# Tuning a nanobody against an XRE family transcriptional regulator

The target, an XRE family transcriptional regulator from Eubacteriales: MRQYIRYYPRLRDMREDHDLTQTQIAEVLGTVQTQYSKYEQGIQEIPFHHVITLAKLYNISLDYLAGLIDEERPLYRDAHKKR

The starting nanobody: QVQLQESGGGLVQAGGSLRLSCAASGSIARNSGFGWYRQAPGKEREFVAGILSDLLTMYADSVKGRFTISRDNAKNTVYLQMNSLKPEDTAVYYCAVRLYIGRGSASERPEKLLYWGQGTQVTVSS

Backbone model:
């Protein structure tokens, strides 16, 4: 019955590194804490639009969140920075 | 190096409003959190409000519904709109920023640097 679901450990890492609770993240995503907990545990795969919202919240590349690169890179560049 | 300058404090009657501003000098990433804290005479400094990336705001229970935190990334400035002020809100208000440095590698803990402003006095008369 249960299949191995893709596990994204950086979801928990980013949340804990920002000192945020699962309840706070659930509120940002428009869901409840128990549902977000399932995403972090890999029990349910997180919908992609939630991943996009978290990338915006944390200002972090999707590549990093997905584990494709090991370097933390910002999602937004500083628009006021010249050169 | 980050320098924070608060402004907008003053004397106001109970029920009135004030807007505090906190201008940050230096480069502040969007994933850095801004916060307002306050300290009344003889009391410990307490959290008032925080904002992370225009998507998450947080408030102490004592100010929910009366205070609103906001952020203008273009001006590198955070605001605290304080409405329905009470004498209990009298305190020195401090702006703070938490710079998130991130991990150097997957096994390292992130560095977090906290910078404080010098404070601005808010006095609410009855």
């Amino acid at each position: 019955m249960r299949q191995y679901i893709r596990y994204y450990p950086r979801l928990r890492d980013m949340r804990e590194d920002h000192d945020l609770t699962q309840t706070q993240i659930a509120e940002v995503l428009g869901t409840v804490q128990t549902q977000y907990s399932k995403y972090e545990q890999g029990i349910q795969e997180i919908p992609f639009h939630h991943v996009i919202t978290l990338a915006k919240l944390y200002n972090i590349s999707l590549d990093y969140l997905a584990g494709l690169i090991d370097e933390e890179r910002p999602l937004y560049r500083d628009a006021h920075k010249k050169r | 190096q980050v320098q924070l300058q608060e402004s907008g404090g003053g004397l106001v009657q109970a029920g009135g409003s004030l807007r505090l501003s906190c201008a940050a000098s230096g480069s502040i990433a969007r994933n850095s959190g801004f916060g307002w804290y306050r300290q009344a005479p003889g009391k410990e400094r307490e959290f008032v409000a925080g904002i992370l990336s225009d998507l998450l705001t947080m408030y102490a229970d004592s100010v929910k519904g009366r205070f609103t935190i906001s952020r203008d990334n273009a001006k590198n400035t955070v605001y605290l709109q304080m409405n329905s002020l009470k004498p209990e809100d009298t305190a020195v208000y401090y702006c703070a920023v938490r710079l998130y440095i991130g991990r150097g590698s997957a096994s390292e803990r992130p560095e977090k640097l906290l910078y404080w402003g010098q404070g601005t006095q808010v006095t609410v008369s009855s």

Residues are numbered sequentially along each chain, and mutations always belong to the binder. Of its three binding loops, CDR1 initially rests against target Tyr58, Asn59 and Tyr76. CDR2 covers a largely hydrophobic patch around target Leu20, Val28 and Leu57, while CDR3 brings positive charges to target Asp17 and Asp19.

All structures and outcomes here are computer predictions, with nothing measured at the bench.

## 1. Leu56Phe + Tyr100Met

Leu56 in CDR2 packs against target Leu20 and Val28, and Tyr100 in CDR3 hydrogen-bonds to target Asp17. What happens if one gains a ring and the other loses one?

Computed binding holds level, and the starting design stays. In a shifted pose, Phe56 trades target Val28 for Gln24 and Leu57. Met100 loses the hydrogen bond but still packs on target Asp17 and His18. Gains and losses may cancel.

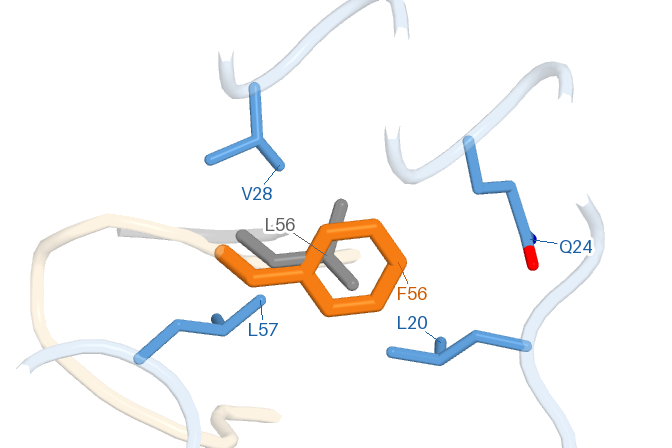
Leu56Phe beside target Leu20, Gln24, Val28 and Leu57, with the old side chain gray, the new one orange and target residues blue. These views use one predicted model apiece and draw its polar contacts as dashes; the text counts only contacts that most of the models share.

## 2. Met58Phe + Gly102Arg

Met58 in CDR2 grazes target Gln24, and Gly102 in CDR3 just reaches target Glu72. Do larger side chains suit these spots?

The candidate is a poorer predicted binder. No reliable pose emerges, so the contacts cannot tell us which mutation is responsible.

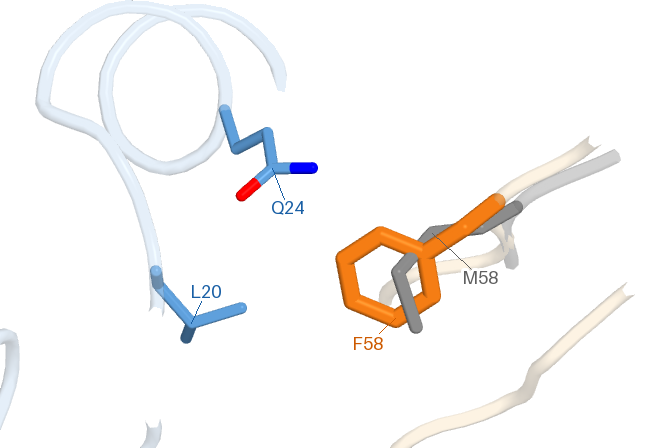
Met58Phe near target Leu20 and Gln24.

## 3. Gly33Arg + Ala106Ser

Neither Gly33 in CDR1 nor Ala106 in CDR3 holds a steady target contact. What do polar replacements bring?

Predicted binding hardly moves, and neither is kept. Arg33 hydrogen-bonds to the backbone of target His18, while Ser106 finds no partner. An extra bond does not guarantee a gain.

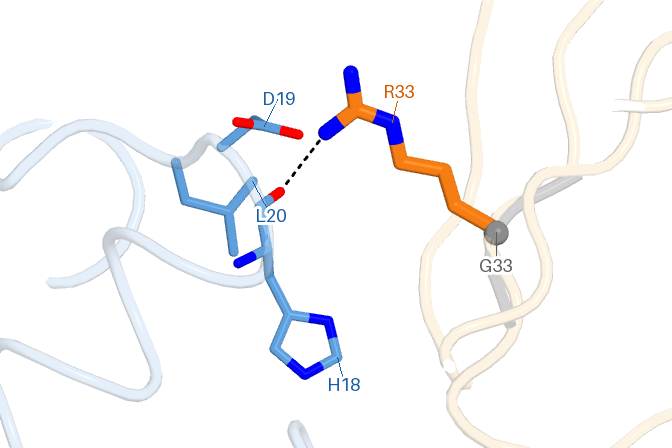
Gly33Arg with target His18, Asp19 and Leu20.

## 4. Ser32Asp

Ser32 in CDR1 has no lasting contact with the target. Can a negative charge here matter?

Computed binding goes up, making this the best design so far. Asp32 has no steady partner either, but its neighbor Asn31 gains hydrogen bonds to target His18 and Asn59, and Tyr100 now packs on target Glu72. Aspartate may act indirectly, by settling the loop.

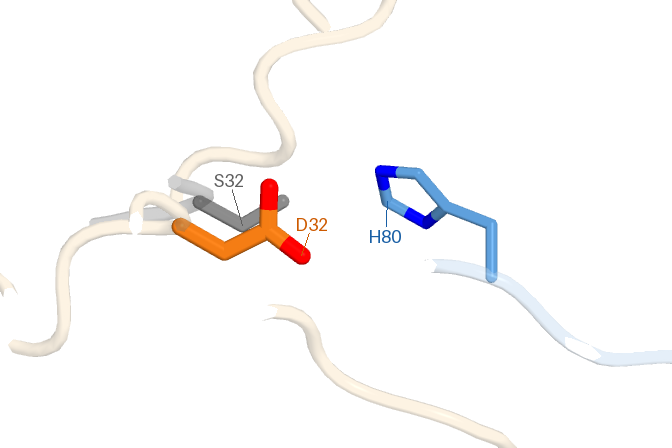
Ser32Asp near target His80.

## 5. Leu99Gln

Leu99 in CDR3 makes no consistent target contact. How does a polar side chain of similar size fare?

The prediction is essentially unchanged, so leucine stays. Gln99 also leaves the target alone, which probably explains the indifference.

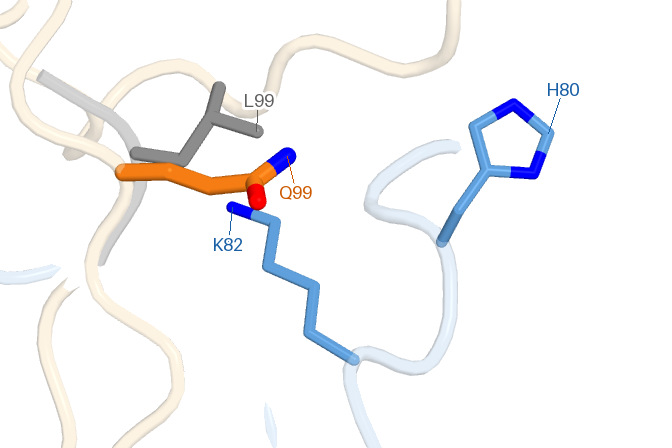
Leu99Gln near target His80 and Lys82.

## 6. Ser27Tyr + Asp32Leu

In CDR1, Ser27 lies against His80 and Lys81 of the target's tail, while Asp32 still lacks a partner. What does a bulkier, more hydrophobic loop do?

The pair is predicted to destabilize the complex. Tyr27 packs on target Asp78 instead, Leu32 finds nothing, and Asn31 loses its hydrogen bond to target Asn59. That fits a supporting role for Asp32, though tyrosine could share the blame.

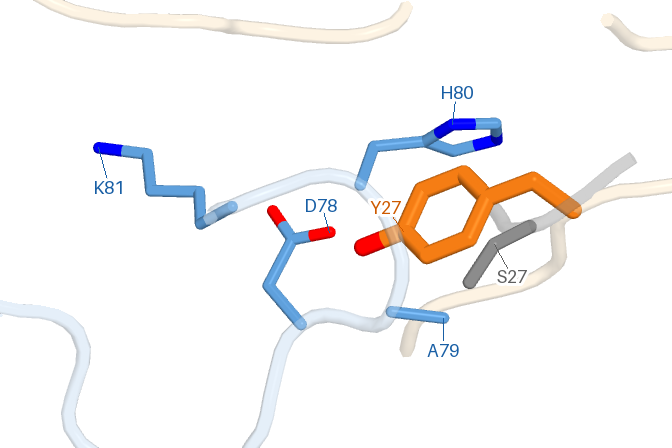
Ser27Tyr with target Asp78, Ala79, His80 and Lys81.

## 7. Leu56Phe

Leu56 now touches target Leu20, Gln24 and Val28. What does phenylalanine do on its own?

Computed binding goes down. The ring meets the same three residues, so the contacts offer no explanation, though its flat shape may fit less comfortably.

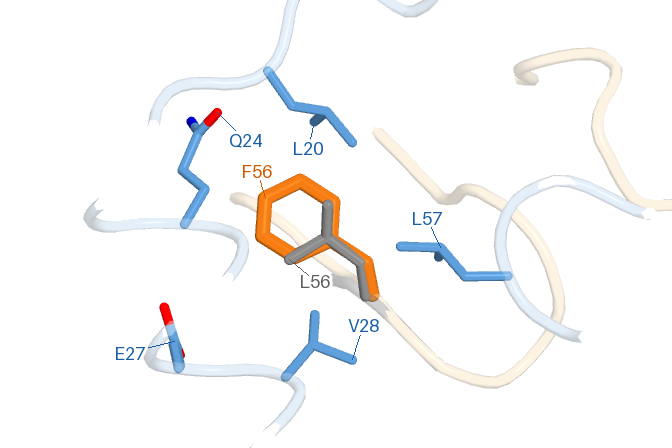
Leu56Phe among target Leu20, Gln24, Glu27, Val28 and Leu57.

## 8. Asp32Ser + Leu55Ile + Arg98His

Asp32 has no direct partner, Leu55 in CDR2 packs on target Lys56 and Leu57, and Arg98 in CDR3 forms a salt bridge with target Asp19. What follows from changing all three?

The result is a poorer predicted binder. Ile55 adds contact with target Val28, but the shorter, mostly neutral His98 loses the salt bridge. The pose shifts, and Asn31 gives up hydrogen bonds to target His18 and the Tyr58 backbone. Both the lost bridge and the return to Ser32 are plausible causes.

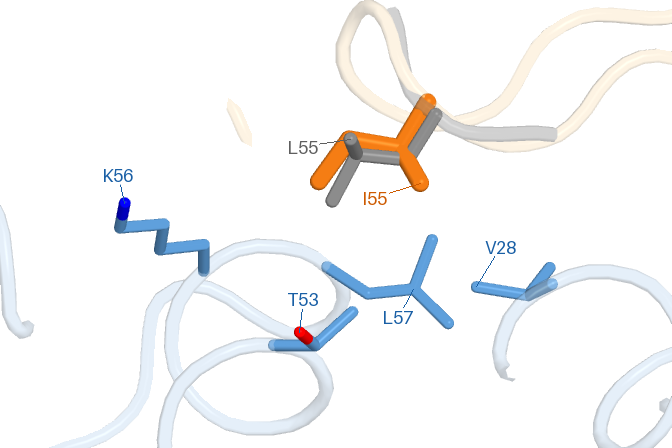
Leu55Ile with target Val28, Thr53, Lys56 and Leu57.

## 9. Thr57Lys + Gly102Ser

Thr57 in CDR2 has no steady target contact, and Gly102 only brushes target Glu72. Where do a lysine and a small hydroxyl take us?

They are predicted to stabilize the complex, and both are carried forward. Ser102 packs on and hydrogen-bonds to target Glu72, while Lys57 stays unengaged. Ala29 and Tyr100 gain contacts with the target's tail, although Lys112 lets go of target Asp17 and Asp19. Serine is the more visible contributor, but it is not tested alone.

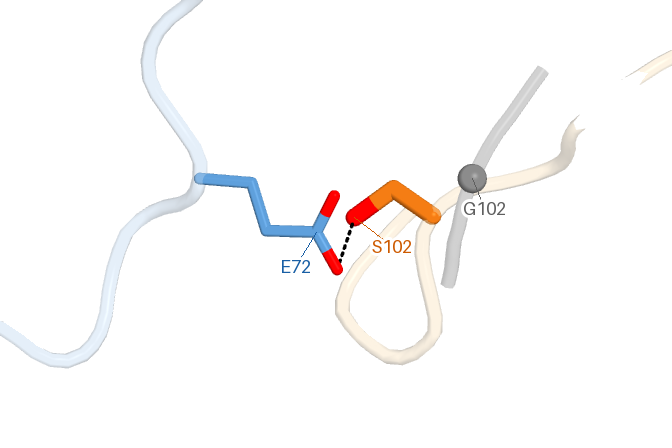
Gly102Ser beside target Glu72.

## 10. Leu56Tyr

Leu56 sits against target Leu20 and Val28. Does a ring carrying a hydroxyl suit this patch?

Down goes computed binding. Tyr56 hydrogen-bonds to target Glu27 and packs on Gln24 and Val28, but leaves Leu20. The pose shifts, and Asp32 loses a salt bridge it had acquired with target Arg83. Neither aromatic has helped here, suggesting that leucine's compact shape fits best.

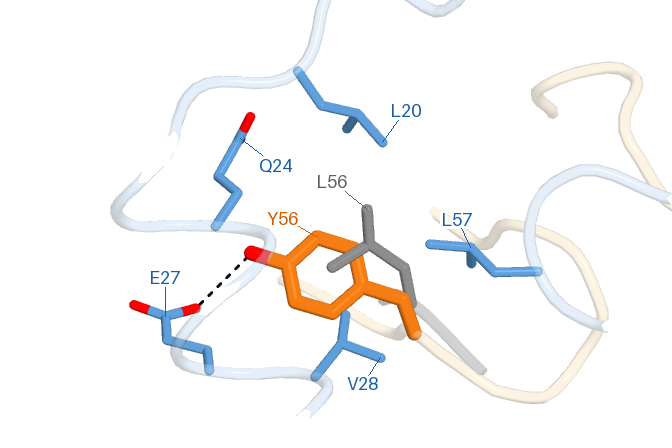
Leu56Tyr among target Leu20, Gln24, Glu27, Val28 and Leu57.

## 11. Ala29Ser + Asp32Ser + Ser53Gly

Ala29 packs on target Lys81, and Asp32 pairs with target Arg83. Ser53 in CDR2 hydrogen-bonds to the backbone of target Lys56 and Leu57. How does the interface respond to two serines and a glycine?

Computed binding falls sharply, and the model finds no convincing pose. Losing a charge and a hydroxyl may remove two anchors at once, but their effects cannot be separated.

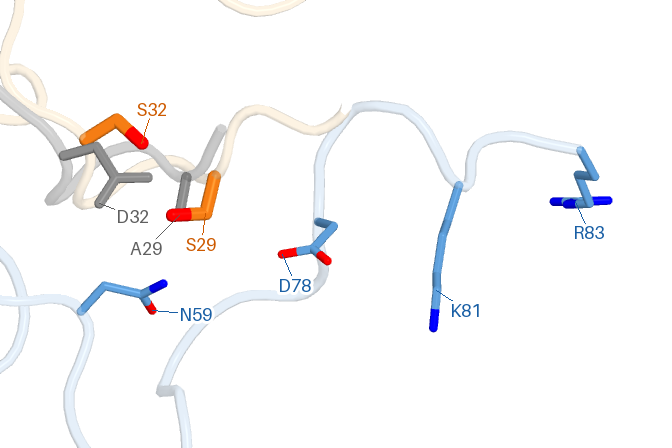
Ala29Ser and Asp32Ser with target Asn59, Asp78, Lys81 and Arg83.

## 12. Ser27Asn + Gly33Leu

Ser27 hydrogen-bonds to the backbone of target His80 and Lys82, while Gly33 has no steady partner. What comes of enlarging both?

We get a better predicted binder, now the best design so far. In a shifted pose, Asn27 hydrogen-bonds to the backbone of target Asp78 and engages His80. Asp32 exchanges target Arg83 for His80, and Arg98 bonds to the target His18 backbone. Leu33 makes no steady contact but might stiffen the loop, so either mutation could be responsible.

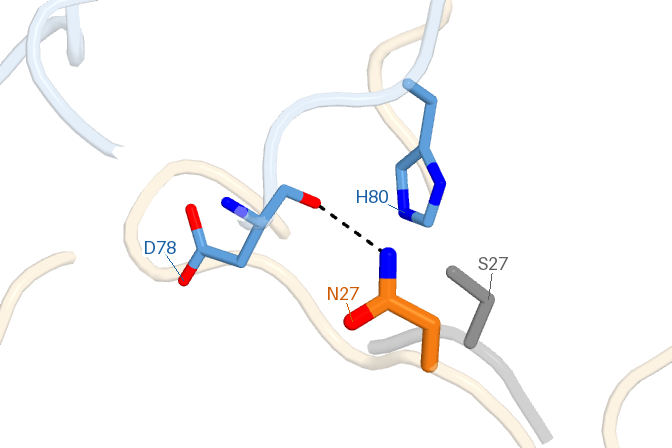
Ser27Asn with target Asp78 and His80, the old binder overlaid on the new pose.

## 13. Met58Phe

Met58 now packs against target Gln24. What does a ring do here without an accompanying mutation?

It is predicted to destabilize the complex. Phe58 only skims Gln24, and Ser53 loses its hydrogen bond to the target Leu57 backbone. Flexible methionine probably sits more easily here, consistent with candidate 2.

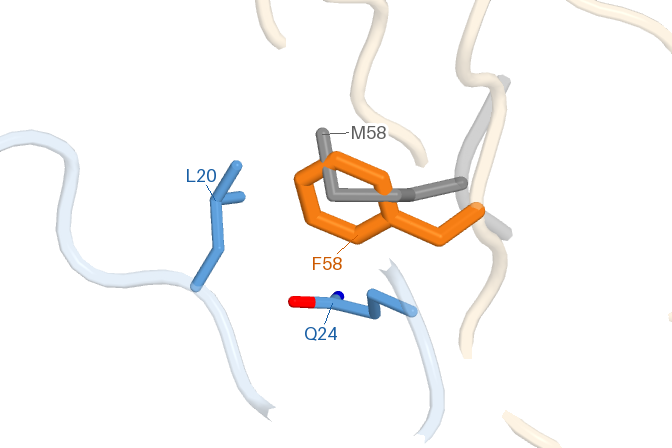
Met58Phe beside target Leu20 and Gln24.

## 14. Asp32Glu

Asp32 hydrogen-bonds to target His80. Does one extra methylene matter when the charge stays the same?

Computed binding drops steeply. Glu32 rests on His80 without the hydrogen bond, and both Asn27 and Arg30 lose bonds to target Asp78. Charge alone seems insufficient, as aspartate's shorter reach apparently keeps CDR1 aligned with the tail.

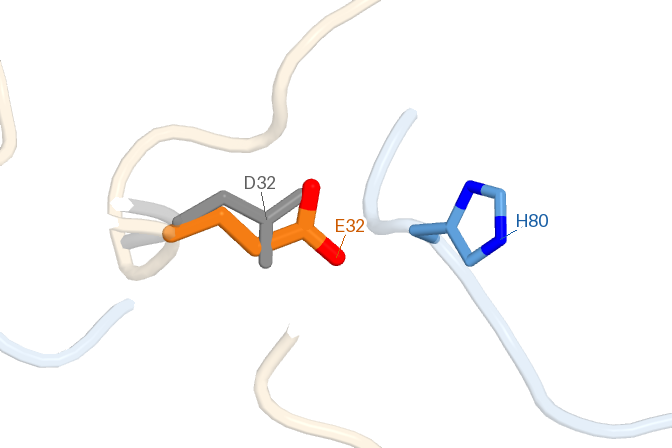
Asp32Glu beside target His80.

## 15. Leu52Met + Lys112His

Leu52 in CDR2 packs on target Leu57. Lys112 in CDR3 again bonds to the target Asp17 backbone and pairs with Asp19. What if we lengthen the first and shorten the second?

Predicted binding stays about level, and neither is adopted. Met52 additionally reaches target His18 and Leu20, but His112 only grazes the two aspartates. The pose shifts and CDR1 loses contacts with target Asp78, so added packing may merely offset the losses.

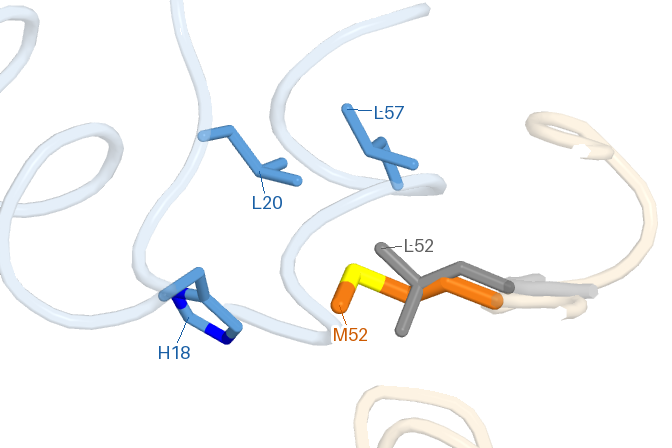
Leu52Met with target His18, Leu20 and Leu57.

## 16. Ser102Ala + Arg103Lys + Arg109Lys

In CDR3, Ser102 now shares a backbone hydrogen bond with target His80, Arg103 lightly touches target Glu72 and Lys82, and Arg109 has no steady partner. What do three conservative swaps do?

Computed binding goes up, and all three are kept. Ala102 preserves the backbone bond, which needs no hydroxyl, and Lys109 just brushes target Asp17. Lys103 forms salt bridges with target Asp17 and Glu72 and hydrogen-bonds to Tyr64, while Ala106 gains a backbone bond to target Asp70. Lysine's compact charged tip may suit this acidic spot, though no candidate isolates it.

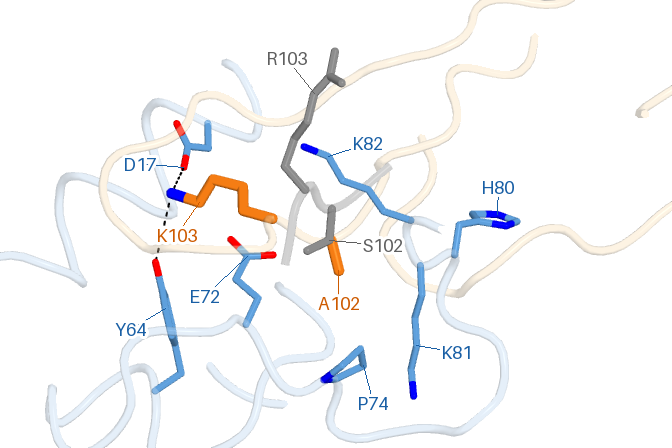
Arg103Lys and Ser102Ala with target Asp17, Tyr64, Glu72 and His80.

## What the target wants

Candidate 16 is the best overall, a far better predicted binder than the start: QVQLQESGGGLVQAGGSLRLSCAASGNIARNDLFGWYRQAPGKEREFVAGILSDLLKMYADSVKGRFTISRDNAKNTVYLQMNSLKPEDTAVYYCAVRLYIAKGSASEKPEKLLYWGQGTQVTVSS

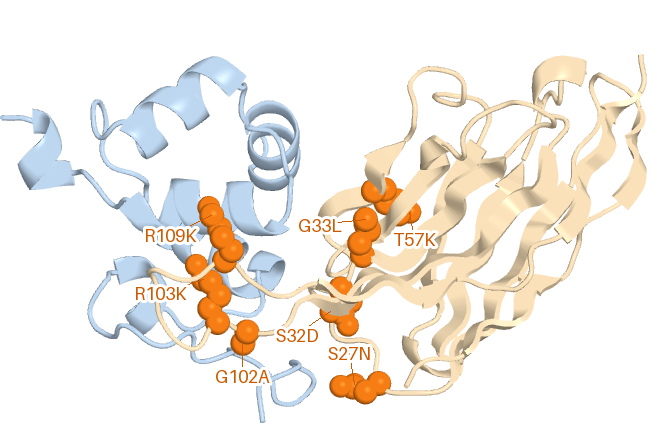
The final complex, with the target pale blue, the binder pale orange and side chains that differ from the start as orange spheres.

The predictions favor a polar CDR1. Binder Asn31 bonds to target His18 and Asn59, while Asn27, Arg30 and Asp32 hold the tail at target Asp78 and His80. Aspartate at position 32 has the clearest support.

In CDR2, they favor leucines at 52, 55 and 56 over the hydrophobic patch, Ser53 for bonding to the target backbone, and flexible Met58 beside target Gln24.

In CDR3, the favored design places Arg98, Lys103 and Lys112 against target Asp17, Asp19 and Glu72. Tyr100 packs on target Asp17, His18 and Glu72, and a small residue at 102 lies along the tail.

The predictions argue against aromatic rings at binder positions 56 and 58 and glutamate at 32. Less certainly, since these changes came in groups, they discourage removing the Ser53 hydroxyl or the Arg98 charge.